Interviewer: A serine stands out in this site, the one that carries the phosphopantetheine arm in proteins of this family. The target is a D-alanyl carrier protein from Actinomycetota: MDKQELEASVLDLLADICDDDAVREERDVDLFDAGLLDSMAAIELLVAIEDRFGVEIAPTAVKREEMNTVNKIIEQIGKRL

The starting antibody Fv is: VH: QVQLVQSGAEVKKPGSSVKVSCKASGGSVSSFIVSWVRQAPGQGLEWMGWIFSYWDLINYAQKFQGRVIITADESSNTAYMELNSLKSEDTAVYYCAKPNFDFDKPITRDQVPYLDIWGQGTMVTVSS VL: DIVLTQTPLSLPVSLGDQASISCRSSQSLLSSNGNLYLHWYLQKPGQSPKLLIYKASDRASGVPDRFSGSGSGTDFTLKISRVEAEDLGVYFCSQSLVLSAITFGAGTKLELK

Structure prediction before any mutation:
Amino acid sequence: MDKQELEASVLDLLADICDDDAVREERDVDLFDAGLLDSMAAIELLVAIEDRFGVEIAPTAVKREEMNTVNKIIEQIGKRL
Amino acid sequence: QVQLVQSGAEVKKPGSSVKVSCKASGGSVSSFIVSWVRQAPGQGLEWMGWIFSYWDLINYAQKFQGRVIITADESSNTAYMELNSLKSEDTAVYYCAKPNFDFDKPITRDQVPYLDIWGQGTMVTVSS
Amino acid sequence: DIVLTQTPLSLPVSLGDQASISCRSSQSLLSSNGNLYLHWYLQKPGQSPKLLIYKASDRASGVPDRFSGSGSGTDFTLKISRVEAEDLGVYFCSQSLVLSAITFGAGTKLELK
């Protein structure tokens, strides 16, 4: 999976999880502070990352601040592929 | 094995608040979800909310939204549940509980959560 | 919220009897991943609830094989093949399909006749 394909797939996932297409444009906004990602959506995201990409991320393996923007989520997934 | 030990029984007046502690051992309180469940005398179990403190993720049951505050303190390895504006209907045994999986491992779609480890319970009596 | 309806609410038995407890869910507890999100707990007098059966039919560690769970979708059953004195207490079904809205049945009190 090349970088452009990864980005497109993660954007689709995040738009679904957040139920908001704003995530496609707001790449560096803190998703929690912006109200785009709540506590349940965060758990759902980690499950969906494993389901969609085969990438396993333990919640304590990353700080919240390493997963709190679209670009950071793409980076965390990409480095584990 | 994780164990959960709760604070002792409390008697409270209507309108006051109670804060129940849940001390973890055999694991870090920040590495797993701590759930809170209560049981009024002779009645069923009622889920109140949960916390995953490492990410500061907190969720409350709708019935308790605005009255309950769930927190955790990693340095004392203790979770807390505070219930405000107490009424006689809040007389219950309050439990903390941990689900069967920890967040120091990946979460997969194959994992089905259930409440695995329970504290001993804390009786809170609200009486005028 | 997912409502769990247990029947009966009280089940008087003699020791050695077979017992059967039903739990019906207001919506399917079978997820698209093939897992069942229905669990059974036993609460003995003065004790915390203890997990008995998870995923509808899997016995928790240390649970005797006289306990069996079955069912899928919305209809689930817990059976005890031969009731012993240590089995007396209140049985709760619980669903965890939605982690933020875990719910419990009202309970079934298994008691001596």

How should we read what follows?

Designer: Every structure and binding effect here is a model's prediction, not an experimental finding. Numbering is sequential along each chain, so that serine is Ser39. Antibody residues are marked heavy or light, and all others are the target's. Each candidate is compared with the baseline, the best design so far.

Interviewer: Rate heavy I58V: helps, hurts or neutral?

Designer: Neutral, as predicted, so the baseline stays. This CDR-H2 residue hydrogen-bonds to Ser39 through its backbone, which valine does equally well.

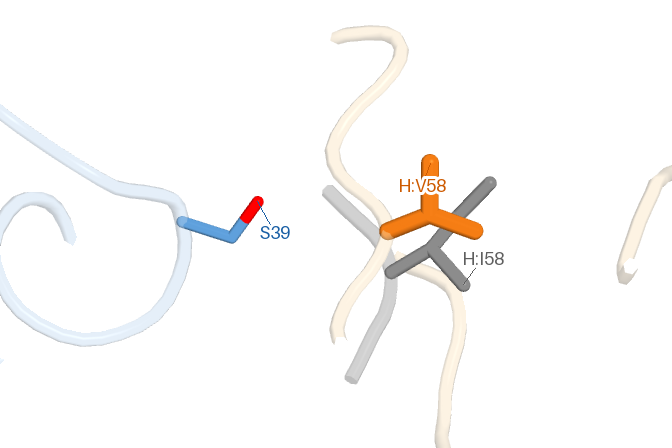
Heavy I58V beside target Ser39, with the old side chain gray, the new one orange and target residues blue. In every panel, a dashed line is a polar contact in that particular model; the text counts only contacts that most of the models share.

Interviewer: Does heavy R109P hurt or help?

Designer: Neither, in the model, and it is not kept. In CDR-H3, arginine's salt bridge with Asp51 gives way to proline resting against Glu50 and Asp51. The charge pair appears dispensable.

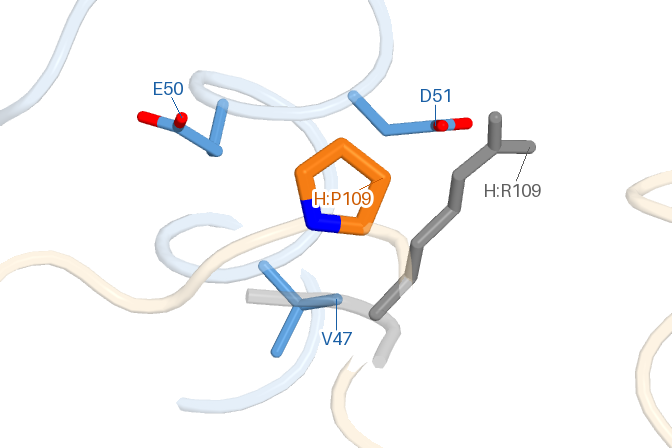
Heavy R109P with target Val47, Glu50 and Asp51.

Interviewer: Does heavy W55F+L57H do anything to binding?

Designer: Yes, it greatly weakens predicted binding and is dropped. In CDR-H2, heavy Trp55 lies against Phe32, Leu46, Val62, Arg64 and Met67, while heavy Leu57 covers Phe32, Ser39, Ala42 and Ile43. With a smaller ring and a polar histidine, no reliable binding arrangement emerges. I cannot apportion the blame.

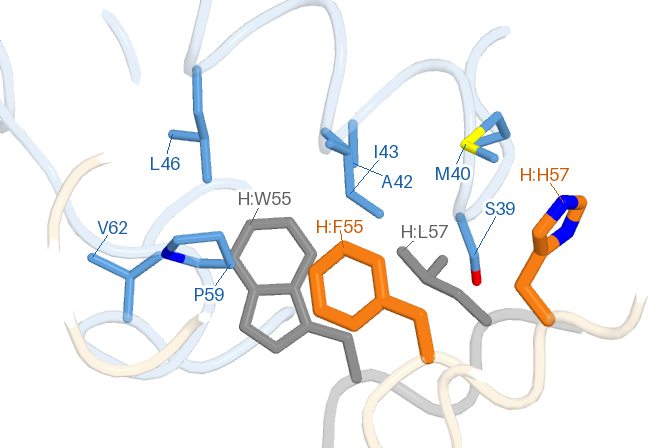
Heavy W55F+L57H with target Ser39, Ala42, Ile43, Leu46 and Val62.

Interviewer: Is heavy F52Y+D56S+P106L with light S100T an improvement or a regression?

Designer: Neither; it is predicted on par, and the baseline holds. Heavy Tyr52 keeps Pro59 but loses Thr60, and heavy Ser56 loses the backbone hydrogen bond to Arg64. Heavy Leu106 adds Glu50, and light Thr100 shifts from Met40 to Ile43. These trades may cancel.

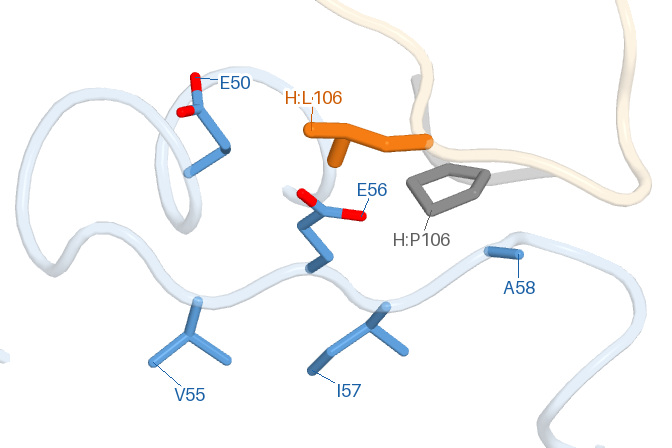
Heavy P106L with target Glu50 and Glu56.

Interviewer: Can heavy W55V be regarded as beneficial?

Designer: No, it is predicted to be severely detrimental and is discarded. Again the model cannot place the antibody with confidence, this time after a single replacement. Valine presumably cannot fill the space the indole occupies, and it has no ring NH to offer the target's backbone.

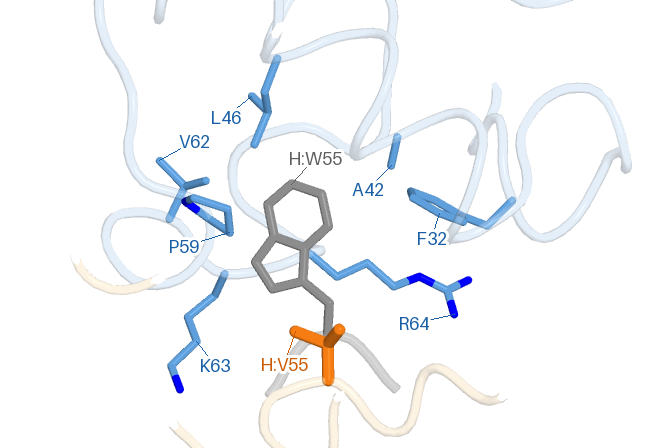
Heavy W55V with target Phe32, Leu46, Val62 and Arg64.

Interviewer: What's the likely effect of heavy F101R?

Designer: A predicted gain, and it becomes the baseline. The CDR-H3 phenylalanine has no lasting contact with the target, whereas arginine forms a salt bridge with Glu44. An idle position apparently gains a use against this acidic protein.

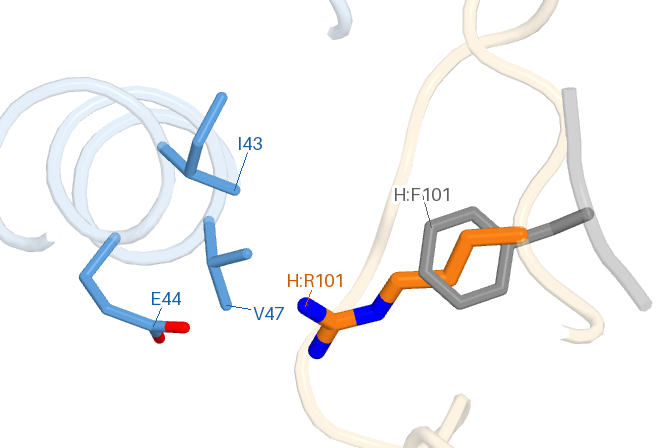
Heavy F101R with target Ile43, Glu44 and Val47.

Interviewer: How do you rate heavy F52V?

Designer: It hurts badly in the prediction, so phenylalanine stays. The CDR-H2 ring sits on Pro59 and Thr60, while valine only grazes Ser39. Heavy Trp55 also loses Met67, and heavy Leu57 loses Ile43. The ring probably helps seat the whole loop.

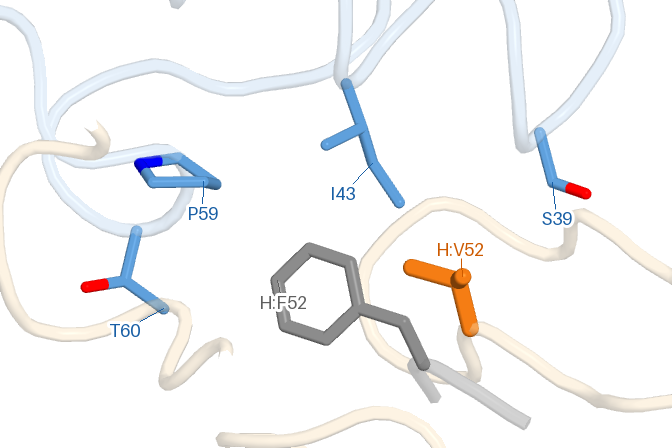
Heavy F52V with target Ser39, Pro59 and Thr60.

Interviewer: Say whether light L99I hurts or helps.

Designer: Neither, by prediction, and leucine remains. In CDR-L3 it rests on Met40, which isoleucine only brushes. That contact seems to contribute little.

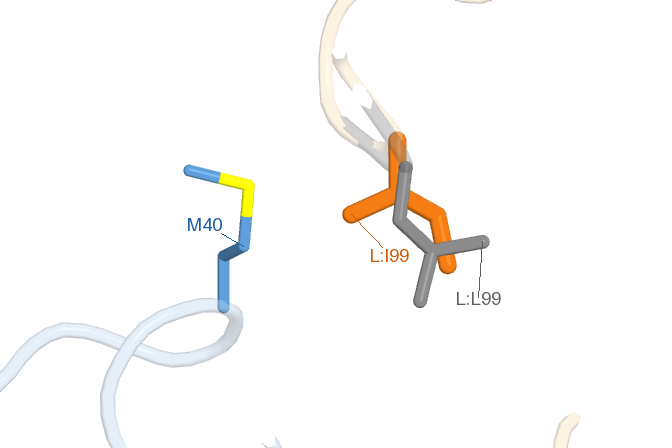
Light L99I with target Met40.

Interviewer: Does heavy F52W+I107L change binding at all?

Designer: Yes, it strengthens modelled binding, and both are carried forward. Heavy Trp52 keeps Pro59 and trades Thr60 for Leu46. In CDR-H3, heavy Leu107 adds Pro59 to isoleucine's contacts with Leu46 and Val47. Fuller coverage of this hydrophobic patch may outweigh heavy Trp55's lost hydrogen bond to the Pro59 backbone, though neither replacement can be credited alone.

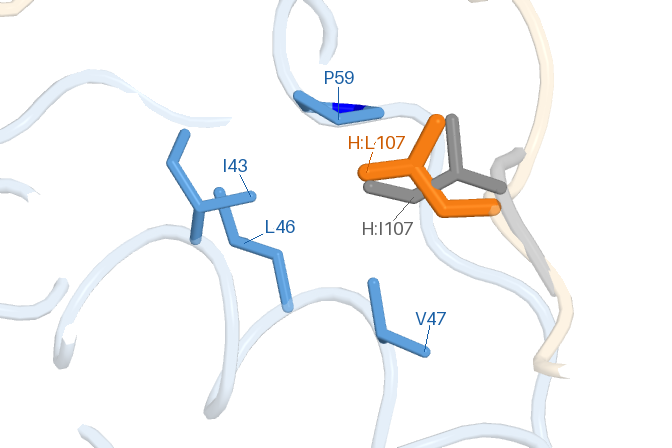
Heavy I107L with target Leu46, Val47 and Pro59.

Interviewer: Improvement or regression for heavy P99D+P106S+R109P with light I102L?

Designer: A predicted improvement, making it the new baseline. Heavy Ser106 gives up proline's contacts with Ile57 and Ala58 but hydrogen-bonds to Glu50. Heavy Pro109 exchanges the Asp51 salt bridge for packing against Val47 and Asp51, and heavy Asp104 gains a hydrogen bond to Thr60. Heavy Asp99 and light Leu102 make no stable target contact, so any effect of theirs is probably indirect. The source of the gain is unresolved.

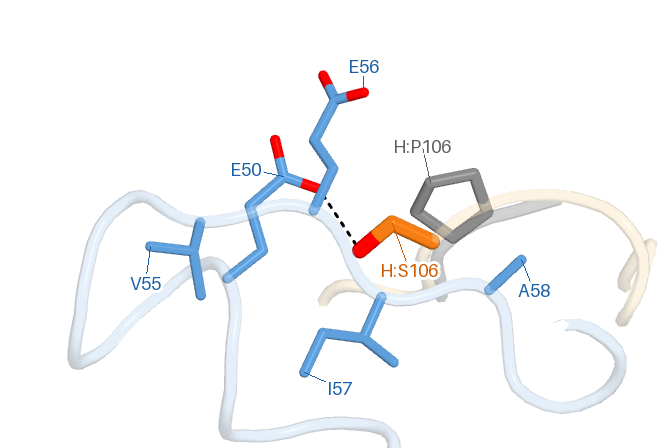
Heavy P106S with target Glu50, Glu56, Ile57 and Ala58.

Interviewer: Would you call heavy F103M beneficial?

Designer: No, it is predicted to be inconsequential and is not adopted. Methionine loses Ile43 but retains Pro59 and the backbone hydrogen bonds to Thr60, which may matter more at this CDR-H3 position than the ring does.

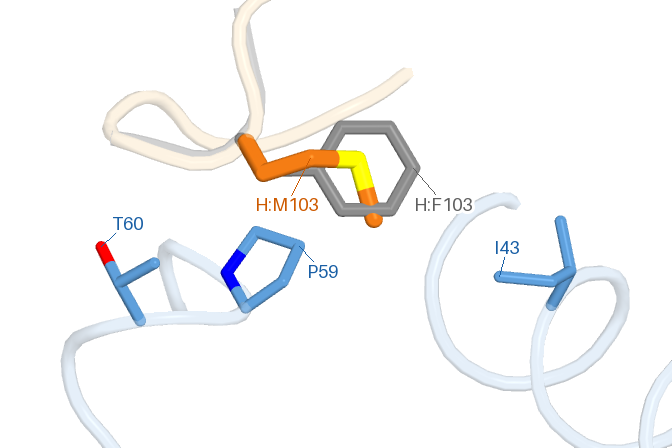
Heavy F103M with target Ile43, Pro59 and Thr60.

Interviewer: What do you expect from heavy L57E+S106G?

Designer: A large predicted loss, so both are dropped. Heavy Glu57 hydrogen-bonds to Ser39 and pairs with Arg64, but abandons Phe32, Ala42 and Ile43. Heavy Gly106 loses the Glu50 hydrogen bond, and heavy Trp52 and Trp55 both leave Leu46. The new polar contacts seem a poor exchange for hydrophobic packing.

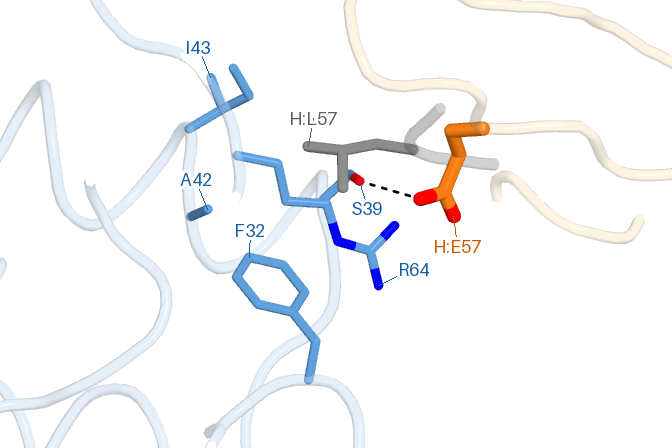
Heavy L57E with target Phe32, Ser39, Ala42, Ile43 and Arg64.

Interviewer: Rate heavy W52F+D104G+V112G with light L99V.

Designer: It hurts, the model says, and the baseline stands. Heavy Phe52 holds Pro59 but no longer reaches Leu46, and heavy Gly104 loses the Thr60 hydrogen bond. Light Val99 keeps Met40, while heavy position 112 stays clear of the target. This fits a preference for tryptophan at heavy 52, though the glycines could also loosen CDR-H3.

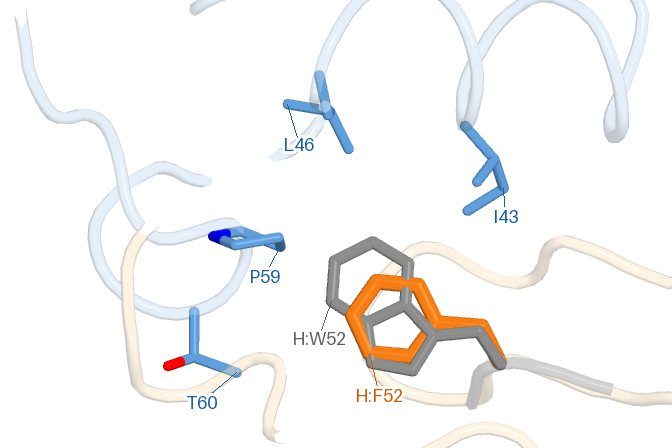
Heavy W52F with target Leu46, Pro59 and Thr60.

Interviewer: Does heavy S31A+L57F+D104E+L107P help or hurt?

Designer: It hurts predicted binding sharply and is set aside. Heavy Phe57 loses Ile43, heavy Glu104 touches Thr60 without the hydrogen bond, and heavy Trp52 slips off Leu46. Heavy Ala31 remains marginal, and heavy Pro107 keeps Val47 and Pro59. The bulkier ring or a proline-constrained loop could be responsible.

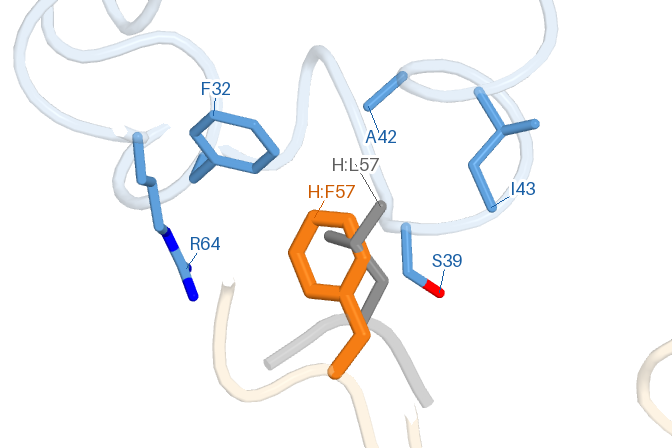
Heavy L57F with target Phe32, Ser39, Ala42 and Ile43.

Interviewer: Does heavy S31E+Y54A+D104G+K105R have any effect?

Designer: Yes, computed binding is much weaker, and none is kept. In CDR-H2, heavy Tyr54 leans on Thr60, which alanine hardly reaches, and heavy Gly104 loses its hydrogen bond there. Heavy Glu31 and Arg105 stay peripheral. Heavy Leu57 also leaves Ala42 and Ile43, so the tyrosine may brace the loop, though it is not changed alone.

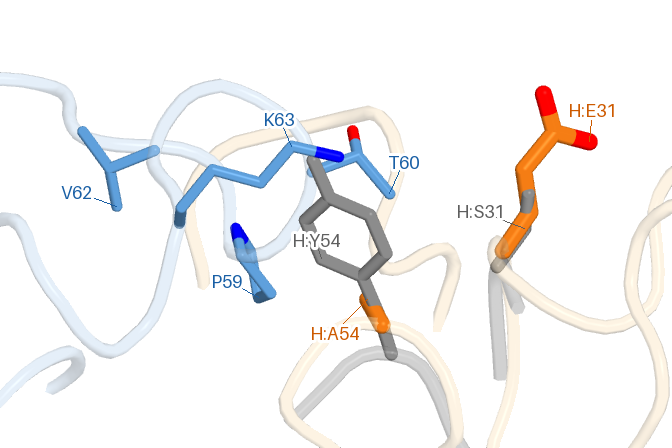
Heavy Y54A+S31E with target Pro59, Thr60, Val62 and Lys63.

Interviewer: Is heavy I33L+D104R+K105R with light L99T a step forward or back?

Designer: Neither; it is predicted level, so the baseline is unchanged. Heavy Arg104 forfeits the Thr60 hydrogen bond and light Thr99 loosens from Met40, while heavy Leu33 and Arg105 only skim the target. That hydrogen bond looks optional, so its loss alone probably does not explain the earlier declines.

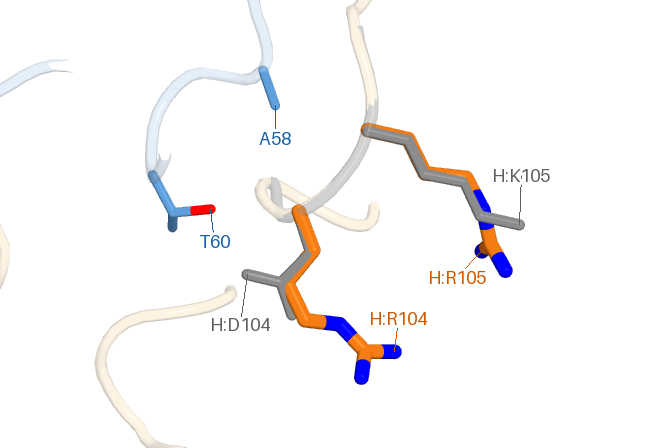
Heavy D104R+K105R with target Ala58 and Thr60.

Interviewer: Can heavy W50S+I58H+F103L+T108Y be considered beneficial?

Designer: No, it is strongly detrimental in the model and is rejected. Heavy Ser50 loses tryptophan's contacts with Ser39 and Ile43, heavy Leu103 also loses Ile43, and heavy Trp52 and Trp55 leave Leu46. Heavy His58 retains the Ser39 backbone bond, and heavy Tyr108 adds a hydrogen bond to Glu56. I suspect the missing tryptophan, but it is not isolated.

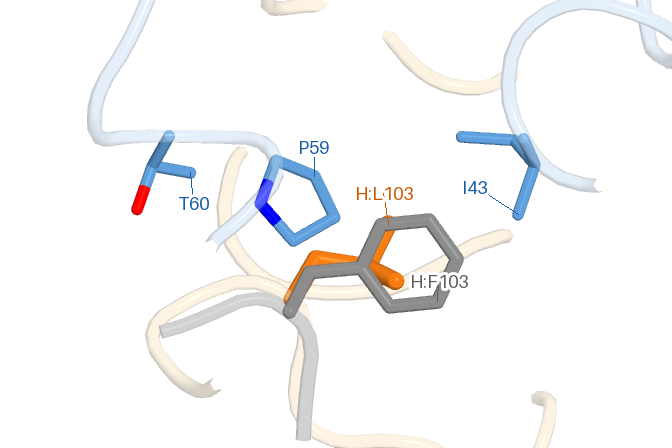
Heavy F103L with target Ile43, Pro59 and Thr60.

Interviewer: What's the likely effect of heavy S106P?

Designer: Likely no real change in predicted binding, so serine stays. Proline swaps the Glu50 hydrogen bond for packing along Glu50, Glu56, Ile57 and Ala58. Serine therefore seems unlikely to explain the gain it arrived with.

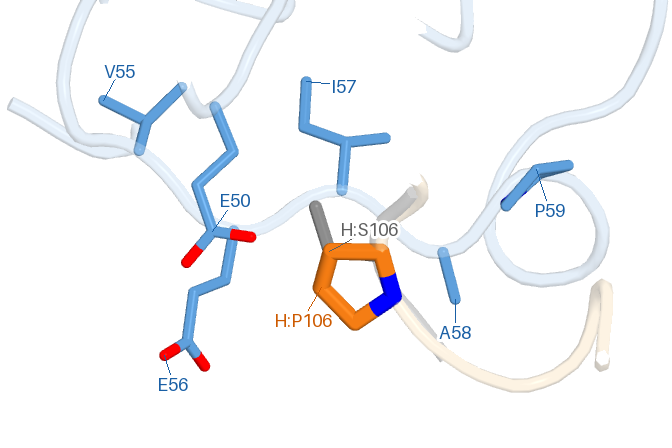
Heavy S106P with target Glu50, Glu56, Ile57 and Ala58.

Interviewer: Which design is best overall?

Designer: The one carrying heavy F52W+P99D+F101R+P106S+I107L+R109P and light I102L. It is predicted to bind far better than the start, with a confidently modelled interface: VH: QVQLVQSGAEVKKPGSSVKVSCKASGGSVSSFIVSWVRQAPGQGLEWMGWIWSYWDLINYAQKFQGRVIITADESSNTAYMELNSLKSEDTAVYYCAKDNRDFDKSLTPDQVPYLDIWGQGTMVTVSS VL: DIVLTQTPLSLPVSLGDQASISCRSSQSLLSSNGNLYLHWYLQKPGQSPKLLIYKASDRASGVPDRFSGSGSGTDFTLKISRVEAEDLGVYFCSQSLVLSALTFGAGTKLELK

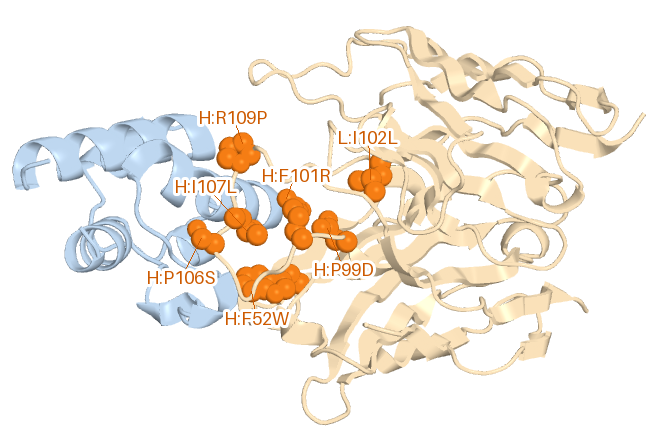
The final complex, with the target pale blue, the antibody pale orange and side chains that differ from the start as orange spheres.

Interviewer: What does this target want from a binder?

Designer: The predictions favor hydrophobic coverage, led by CDR-H2. Keep heavy Trp55 against Phe32, Leu46, Arg64 and Met67, and a large aromatic at heavy 52, preferably tryptophan spanning Leu46 and Pro59. Heavy Leu57, Trp50 and Tyr54 also look worth keeping, though the evidence comes from combined replacements.

In CDR-H3, they favor an aliphatic side chain at heavy 107 over Val47 and Pro59, and phenylalanine or methionine at heavy 103, with its backbone bonded to Thr60. Arginine is favored at heavy 101, although its Glu44 salt bridge is not among the final model's steady contacts. Heavy 58, 104, 106 and 109 and light 99 tolerate some variety.

Avoid shrinking the CDR-H2 aromatics or trading hydrophobic packing for polar contacts at heavy 57.